Researcher: The target is a type II toxin-antitoxin system RelE/ParE family toxin from unclassified Euryarchaeota, and the binder is a nanobody.

Target sequence: MGLRARDIVLSTAAAESLVRLEGSPDPASRSIARRVRSFRSILLADCLHGEVVKKDRIPKALKDRYGLENLFVEDLPSFWRLLYAIVRDRGERYIAVVEIADHKAYDRWFRGRGH

Starting nanobody: QLQLVESGGGLVQAGGSMRLSCAASGTIAYLRMGWHRQAPGKQRELVAKISGGSTYYDDSVKGRFTISRDNTKNTVYLQMNSLKVEDTAVYYCAAFVLDGGFTNYWGQGTQVTVSS

Computed backbone of the complex, before any changes:
């Protein structure tokens, strides 16, 4: 039995990305959106399911934009990535989906940090 | 920054029905959306919320009110049936998001007045 979360909260950027993927005429984009939605039940049941980003490797831009203290990554089709964090609000644990990024955007977030 | 504008309020007889709308300036799909209300001299209280595939209703409105959304119109609705005088309040739309930490965006509110 994994570490449970109360609910999922999205950034406005992640919500916009998901809408664009869902509404795309491209079947590959819709497949990515479907995969993102499939993570809801998985992450609510086990918020530690994703690959952890070591704290010293979390991009400063993401920490600054979202106030993150942790970051996890899930692989999506076509080299897309789901970036999420575990956050607390009034004693309740939430999954915060911060970005849904293609490979180029993912590399851009993580550029310059490291070895 | 998401902006929310409520509409659909007004005067209605007790036992009547009314639908409130909340138009958003951007996507509300997959966001946690809600309706709150504030009666004169009282604190603002959560009435209903919708998040993912689940909904929540305050006990005082359960069975009478329905929250829904149309993601193609970026609009959230509150269908209010069997209205009572105690439902009189300013109704506010809210979005709960992760933007710089947990943040609520609020509309300016729409007045609902239920007369006996």
């Amino acid at each position: 039995m994994g570490l449970r979360a109360r609910d999922i909260v999205l950034s406005t950027a992640a919500a916009e990305s998901l809408v664009r993927l869902e509404g795309s005429p491209d079947p590959a984009s819709r497949s990515i959106a479907r995969r993102v939605r499939s993570f809801r039940s998985i992450l609510l049941a086990d918020c530690l399911h994703g690959e952890v980003v070591k704290k010293d490797r979390i991009p400063k831009a993401l920490k600054d934009r979202y106030g993150l203290e942790n970051l996890f990554v899930e692989d999506l089709p076509s080299f897309w990535r789901l970036l999420y964090a575990i956050v607390r609000d009034r004693g309740e644990r939430y999954i915060a989906v911060v970005e849904i990024a293609d490979h180029k955007a993912y590399d851009r977030w993580f550029r310059g940090r490291g070895h | 920054q998401l902006q929310l504008v409520e509409s659909g309020g007004g005067l209605v007889q007790a036992g009547g029905s009314m639908r409130l709308s909340c138009a958003a300036s951007g996507t509300i799909a997959y966001l946690r959306m809600g309706w709150h209300r504030q009666a004169p001299g009282k604190q603002r209280e959560l009435v209903a919320k919708i998040s993912g595939g689940s909904t929540y209703y305050d006990d005082s409105v359960k069975g009478r009110f329905t929250i829904s959304r149309d993601n193609t119109k970026n609009t959230v609705y509150l269908q209010m049936n069997s209205l009572k005088v105690e439902d009189t309040a300013v109704y506010y739309c809210a979005a709960f998001v992760l933007d710089g930490g947990f943040t609520n965006y609020w509309g300016q509110g729409t007045q609902v007045t239920v007369s006996s």

How does the starting design sit?

Modeller: Each effect rests on how a structure prediction model rates the interface, so structures and outcomes alike are computed, not measured. Numbering runs sequentially along each chain, without an antibody scheme.

In the binder's CDR3, L98 forms a backbone hydrogen bond with target strand residue L10 and rests against target Y66 and A96. Binder F96 and F102 meet target V9, while binder D99 hydrogen bonds to target T12. CDR1 lays T27, Y30 and L31 along the target helix carrying A15, E16, L18 and V19. In CDR2, S51 hydrogen bonds to target D7.

Researcher: The first step changes the binder from L to F at position 98 and G to E at position 101. What happens?

Modeller: The pair is expected to enhance affinity greatly and becomes the current lead. F98 keeps the backbone bond to target L10 and the contact with A96, while exchanging target Y66 for V9 and V87. E101 finds no lasting partner. The ring plausibly fills this hydrophobic patch better, though neither change is tested alone.

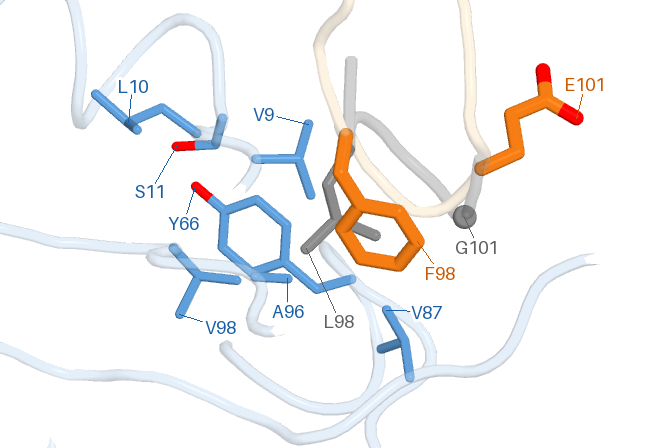
L to F at position 98 and G to E at position 101 near target V9, L10, V87 and A96, with old side chains gray, new ones orange and target residues blue. Each close-up shows one of several predicted models, with close polar atoms joined by dashes; the text follows the consensus of the predictions, so the two can differ.

Researcher: What about Y to I at position 105?

Modeller: It comes out behind in the prediction and is dropped. Either side chain only grazes target T12, and binder T27 loses its backbone hydrogen bond to target E22. The local contacts offer little explanation.

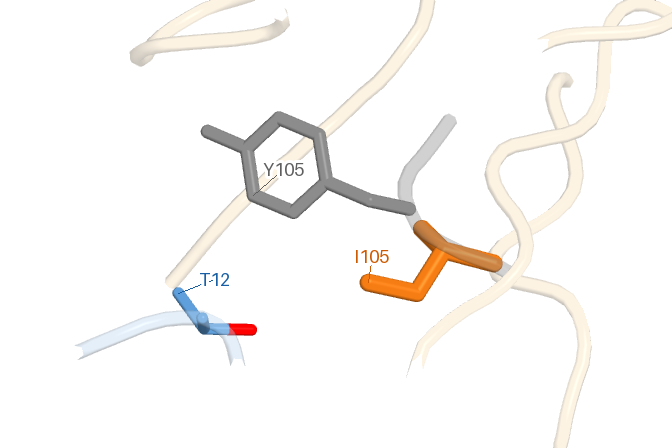
Y to I at position 105, beside target T12.

Researcher: And V to A at position 97?

Modeller: That is predicted to be harmful, so valine stays. Both residues merely brush target V9, L10 and T12, but CDR1 contacts rearrange and binder S51 loses its bond to target D7. Valine may help support the loop's shape.

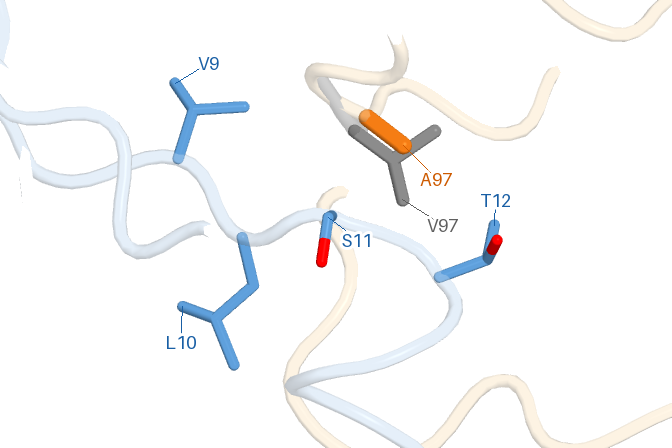
V to A at position 97, with target V9 through T12.

Researcher: How does G to I at position 100 fare?

Modeller: It is far less likely to bind, by the model. Glycine sits lightly against target R65 and Y66, whereas the variant cannot be placed reliably. Perhaps the loop needs glycine's flexibility or lacks room for bulk.

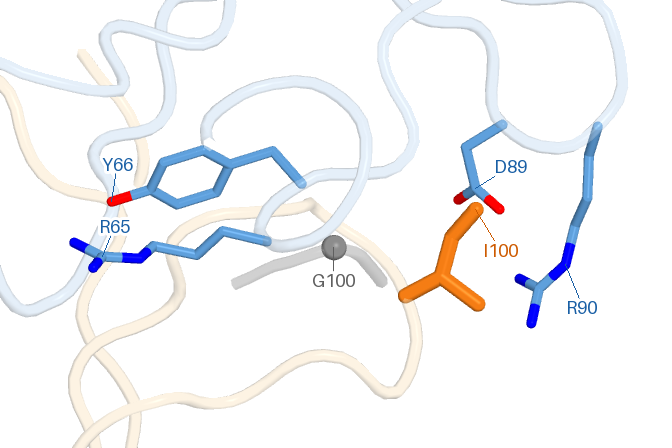
G to I at position 100, overlaid on the current lead's pose near target R65, Y66 and D89.

Researcher: Suppose we pair D to N at position 99 with Y to V at position 105.

Modeller: Together they are expected to reduce affinity. N99 preserves aspartate's contacts with target S11 and T12, hydrogen bonds included, while V105 loses tyrosine's faint touch on T12. The cost could lie in the missing charge, the missing ring or both.

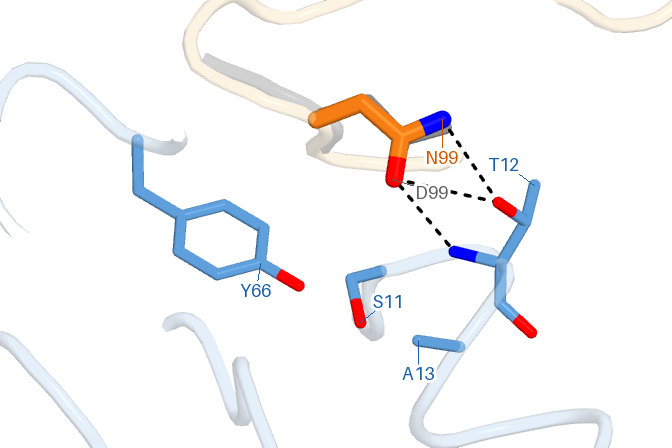
D to N at position 99, near target S11 and T12.

Researcher: What does Y to F at position 30 do?

Modeller: It is predicted to be harmless, with no gain to carry forward. In the current lead, Y30 lies against target L10, L18, V36 and R37 and hydrogen bonds to the R37 backbone. Phenylalanine gives up that bond but adds target I8 and R40, so extra packing may compensate.

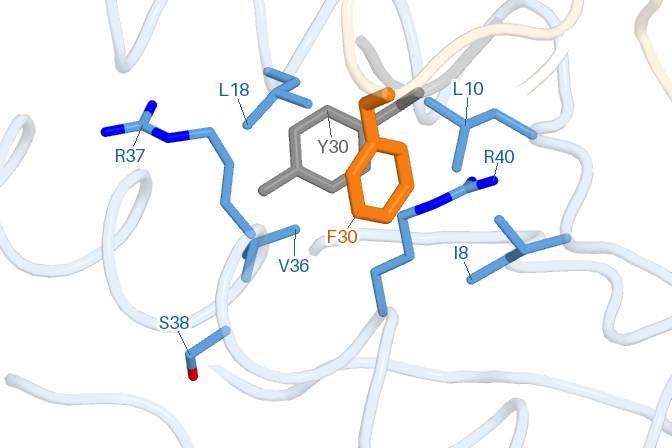
Y to F at position 30, among target I8, L10, L18, V36, R37 and R40.

Researcher: And T to H at position 27 with G to Y at position 100?

Modeller: This variant falls far behind in the prediction. T27 had met target L18 and E22, but now no dependable pose emerges. That fits a dislike of bulk at position 100, although histidine may contribute.

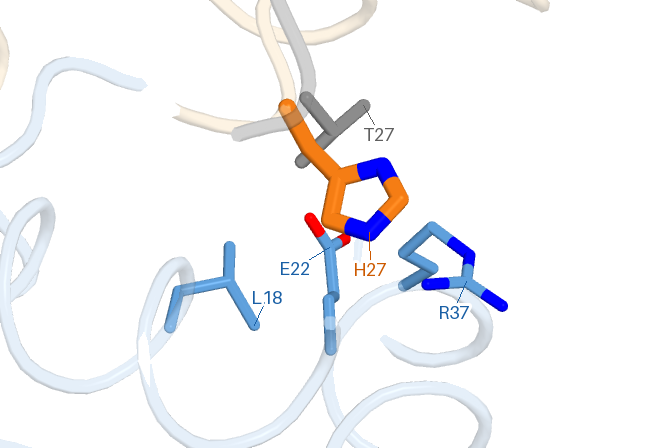
T to H at position 27, overlaid on the current lead's pose near target L18, E22 and R37.

Researcher: What follows from R to N at position 32 and G to D at position 52?

Modeller: Expected affinity is about unchanged, and the current lead stays. Binder R32's salt bridge to target D7 becomes a hydrogen bond from N32, and binder S51 lets go of D7. Meanwhile, D52 forms a salt bridge with target R40, possibly offsetting those losses.

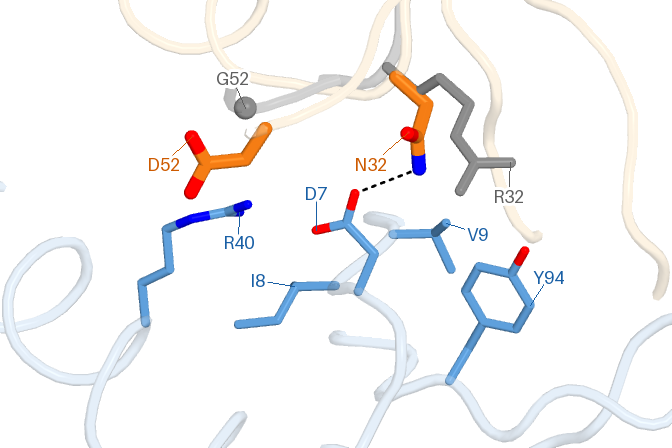
R to N at position 32 and G to D at position 52, with target D7 and R40.

Researcher: How about G to L at position 26 with D to T at position 99?

Modeller: They are predicted to destabilize the complex severely. The pose shifts, and T99 only skims target R65 and Y66, without aspartate's hydrogen bonds to target T12. L26 has no stable contact, and binder F98 leaves target V9. Losing either the polar anchor or a flexible glycine could be responsible.

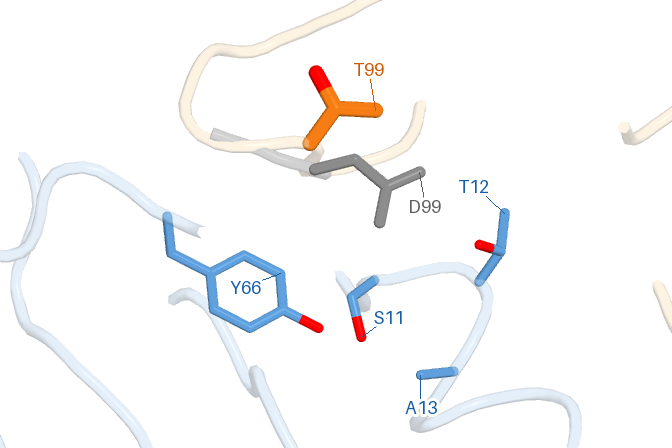
D to T at position 99, with target S11, T12 and Y66.

Researcher: And L to M at position 31?

Modeller: It comes out level in the prediction, so leucine is retained. The contact moves from target L10 to A15. Both are nonpolar, which may be why either greasy side chain serves.

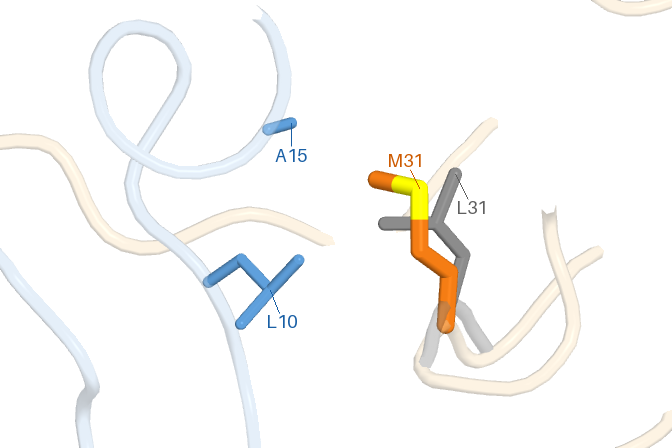
L to M at position 31, beside target L10 and A15.

Researcher: What of S to R at position 51 plus D to Y at position 99?

Modeller: By the model, binding becomes much less likely. S51 had hydrogen bonded to target D7, and D99 to target T12. With both replaced by larger residues, the pose is too uncertain to interpret, and their effects cannot be separated.

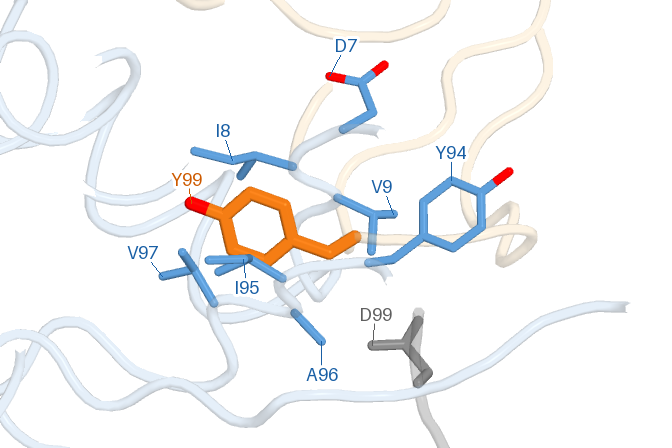
D to Y at position 99, overlaid on the current lead's pose, with target D7, V9, Y94 and A96.

Researcher: Does R to K at position 32 matter?

Modeller: It is predicted to be harmless but is not adopted. Lysine loses the salt bridge to target D7 and just brushes target Y94, suggesting that this bridge is dispensable.

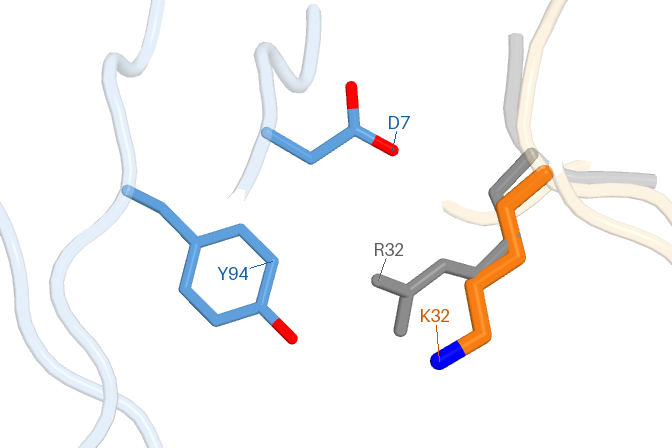
R to K at position 32, near target D7 and Y94.

Researcher: What about F to L at position 102?

Modeller: That is predicted to be helpful, and the variant becomes the current lead. Leucine meets the same target residues as phenylalanine: V9, V87, D89 and Y94. CDR1 also resettles, with binder T27 moving from target L18 and E22 to A15 and E16. The smaller side chain may let the nanobody seat more comfortably, but its unchanged partners leave the reason open.

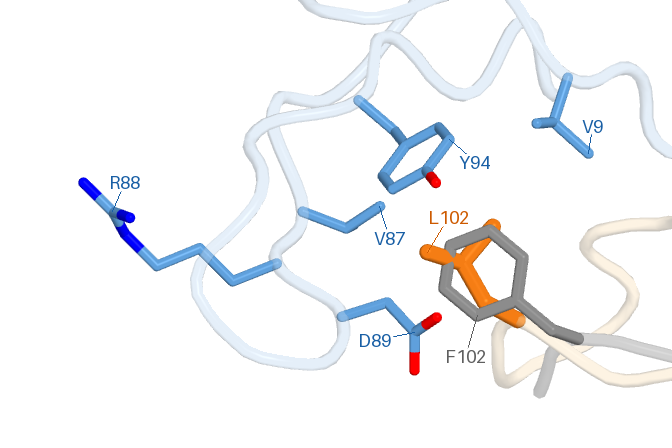
F to L at position 102, among target V9, V87, D89 and Y94.

Researcher: And A to S at position 29 with E to G at position 101?

Modeller: This step is predicted to stabilize the complex, so both changes enter the current lead. S29 lightly touches target A15 as well as V19, and position 101 still has no steady partner. Binder F98 trades target V87 for S11, while binder D99 gains a salt bridge to target R65 and loses its bond to the target T12 backbone. The benefit may be indirect, through loop shape, and cannot be assigned to either change.

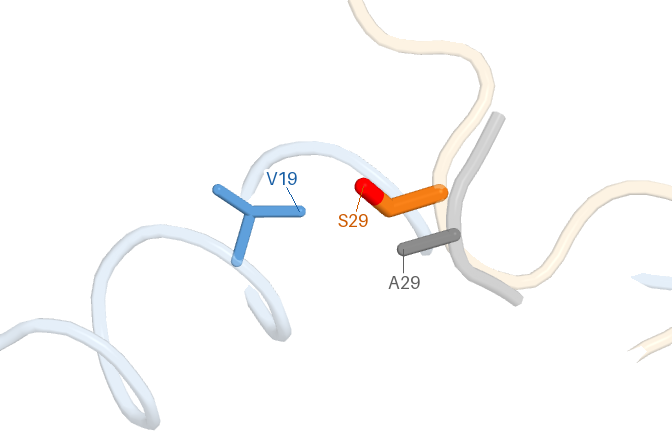
A to S at position 29, beside target V19.

Researcher: How do F to H at position 98 and Y to R at position 105 fare?

Modeller: The prediction puts them behind the current lead. H98 keeps the backbone bond to target L10 and gains V87, but gives up target S11, L68 and V98. R105 makes no lasting contact, and binder D99 loses its salt bridge. A smaller, more polar ring may suit the patch less well, though replacing Y105 could also cost something.

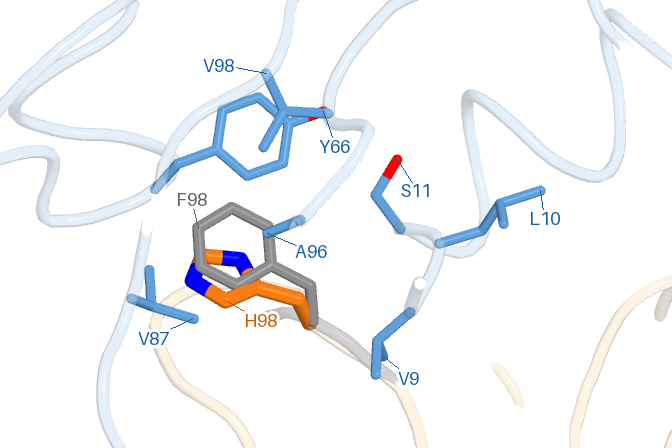
F to H at position 98, near target L10, Y66, V87 and A96.

Researcher: What about L to Y at position 31 with F to W at position 98?

Modeller: They are expected to reduce affinity sharply. Y31 still meets target A15, and W98 spreads across the hydrophobic patch, adding target V9 and V87. However, the pose shifts, pulling binder T27 off target A15 and E16, and binder Y30 off V19. One or both rings may be too large for the earlier seating.

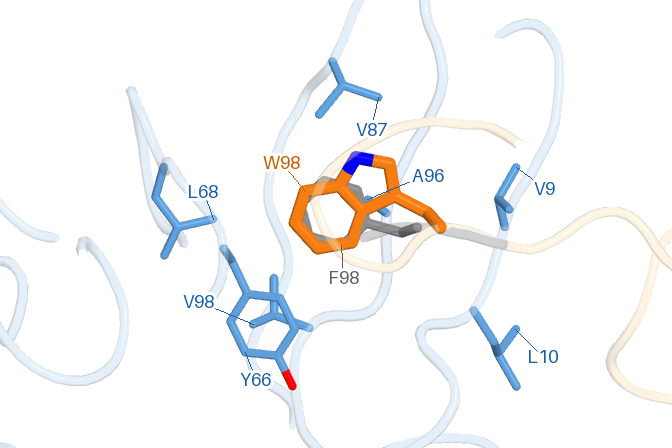
F to W at position 98, among target V9, Y66, L68, V87, A96 and V98.

Researcher: And L to D at position 31?

Modeller: It is predicted to be very harmful. Leucine rests on target A15, whereas aspartate hardly reaches target A15 or L10, and binder D99 loses its bridge to target R65. Putting a charge beside this nonpolar surface is probably costly, consistent with methionine being tolerated.

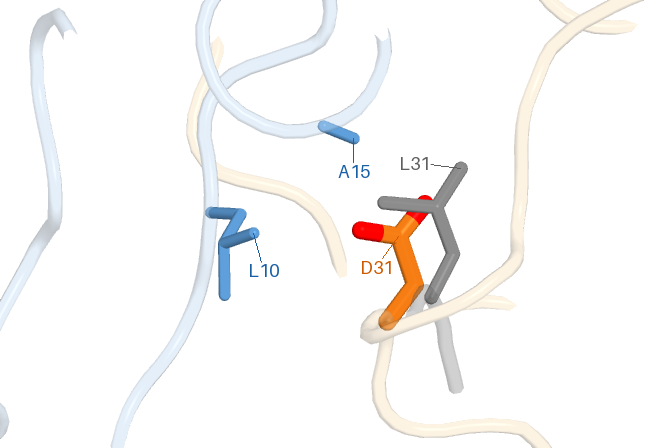
L to D at position 31, beside target L10 and A15.

Researcher: What does T to L at position 27 do?

Modeller: It makes binding less likely, by the model. Leucine retains target E16 and V19 but loses A15, and binder D99's salt bridge disappears again. Compact threonine may fit the helix more closely.

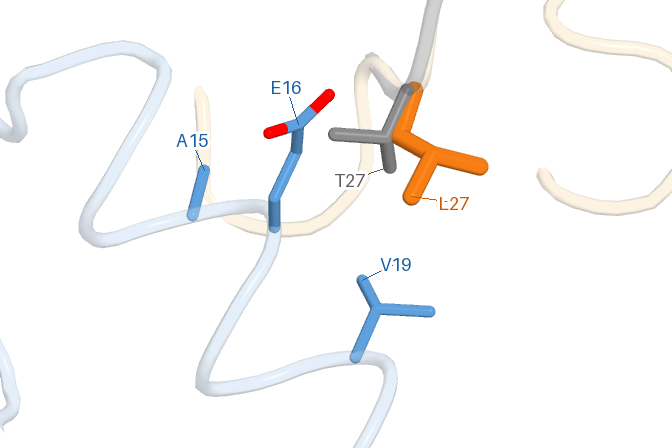
T to L at position 27, with target A15, E16 and V19.

Researcher: And T to I at position 27 with Y to L at position 30?

Modeller: The pair is predicted to destabilize the complex and is not kept. In a shifted pose, position 27 slides from target A15, E16 and V19 to L18 and E22, while position 30 leaves target L18 and V19 for R37 and R40. Binder R32 also approaches the like-charged target R6. Either change could have disturbed CDR1's fit.

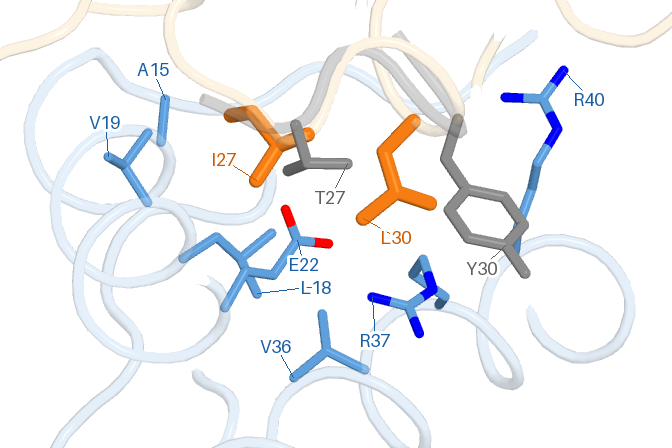
T to I at position 27 and Y to L at position 30, with the old binder overlaid on the new pose near target L18, E22, R37 and R40.

Researcher: Which design ranks highest overall?

Modeller: The one carrying A to S at position 29, L to F at position 98 and F to L at position 102, with position 101 back to glycine. It comes out far ahead of the start in the prediction, with a confidently modelled interface.

Final nanobody: QLQLVESGGGLVQAGGSMRLSCAASGTISYLRMGWHRQAPGKQRELVAKISGGSTYYDDSVKGRFTISRDNTKNTVYLQMNSLKVEDTAVYYCAAFVFDGGLTNYWGQGTQVTVSS

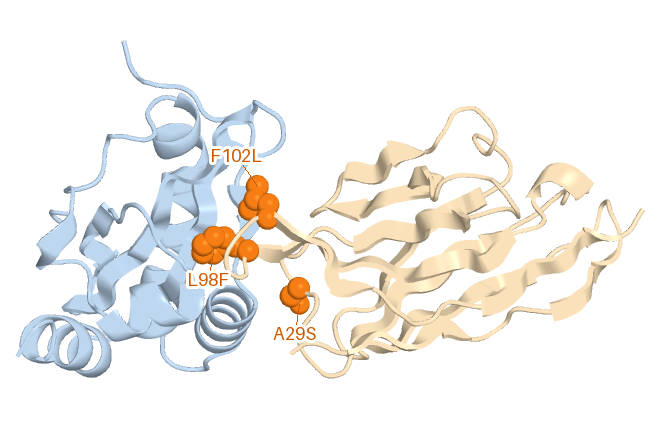
The whole final complex, with the target pale blue, the binder pale orange and side chains differing from the start as orange spheres.

Researcher: What does this target want from a binder?

Modeller: The predictions favor a hydrophobic CDR3 face on the target's strands. Binder F98 pairs its backbone with target L10 and covers target Y66, L68, A96 and V98. Binder F96 and L102 meet target V9, with leucine preferred to phenylalanine at 102. Aspartate at 99 can engage target T12 or R65, although its replacements all come with other changes.

Along the target helix, they favor compact threonine at binder position 27, tyrosine or phenylalanine at 30, and leucine or methionine at 31. Position 32 is more forgiving. They argue against aspartate at 31, bulk at 100, and enlarging 31 and 98 together. They also favor keeping binder V97 and Y105, even though these scarcely touch the target.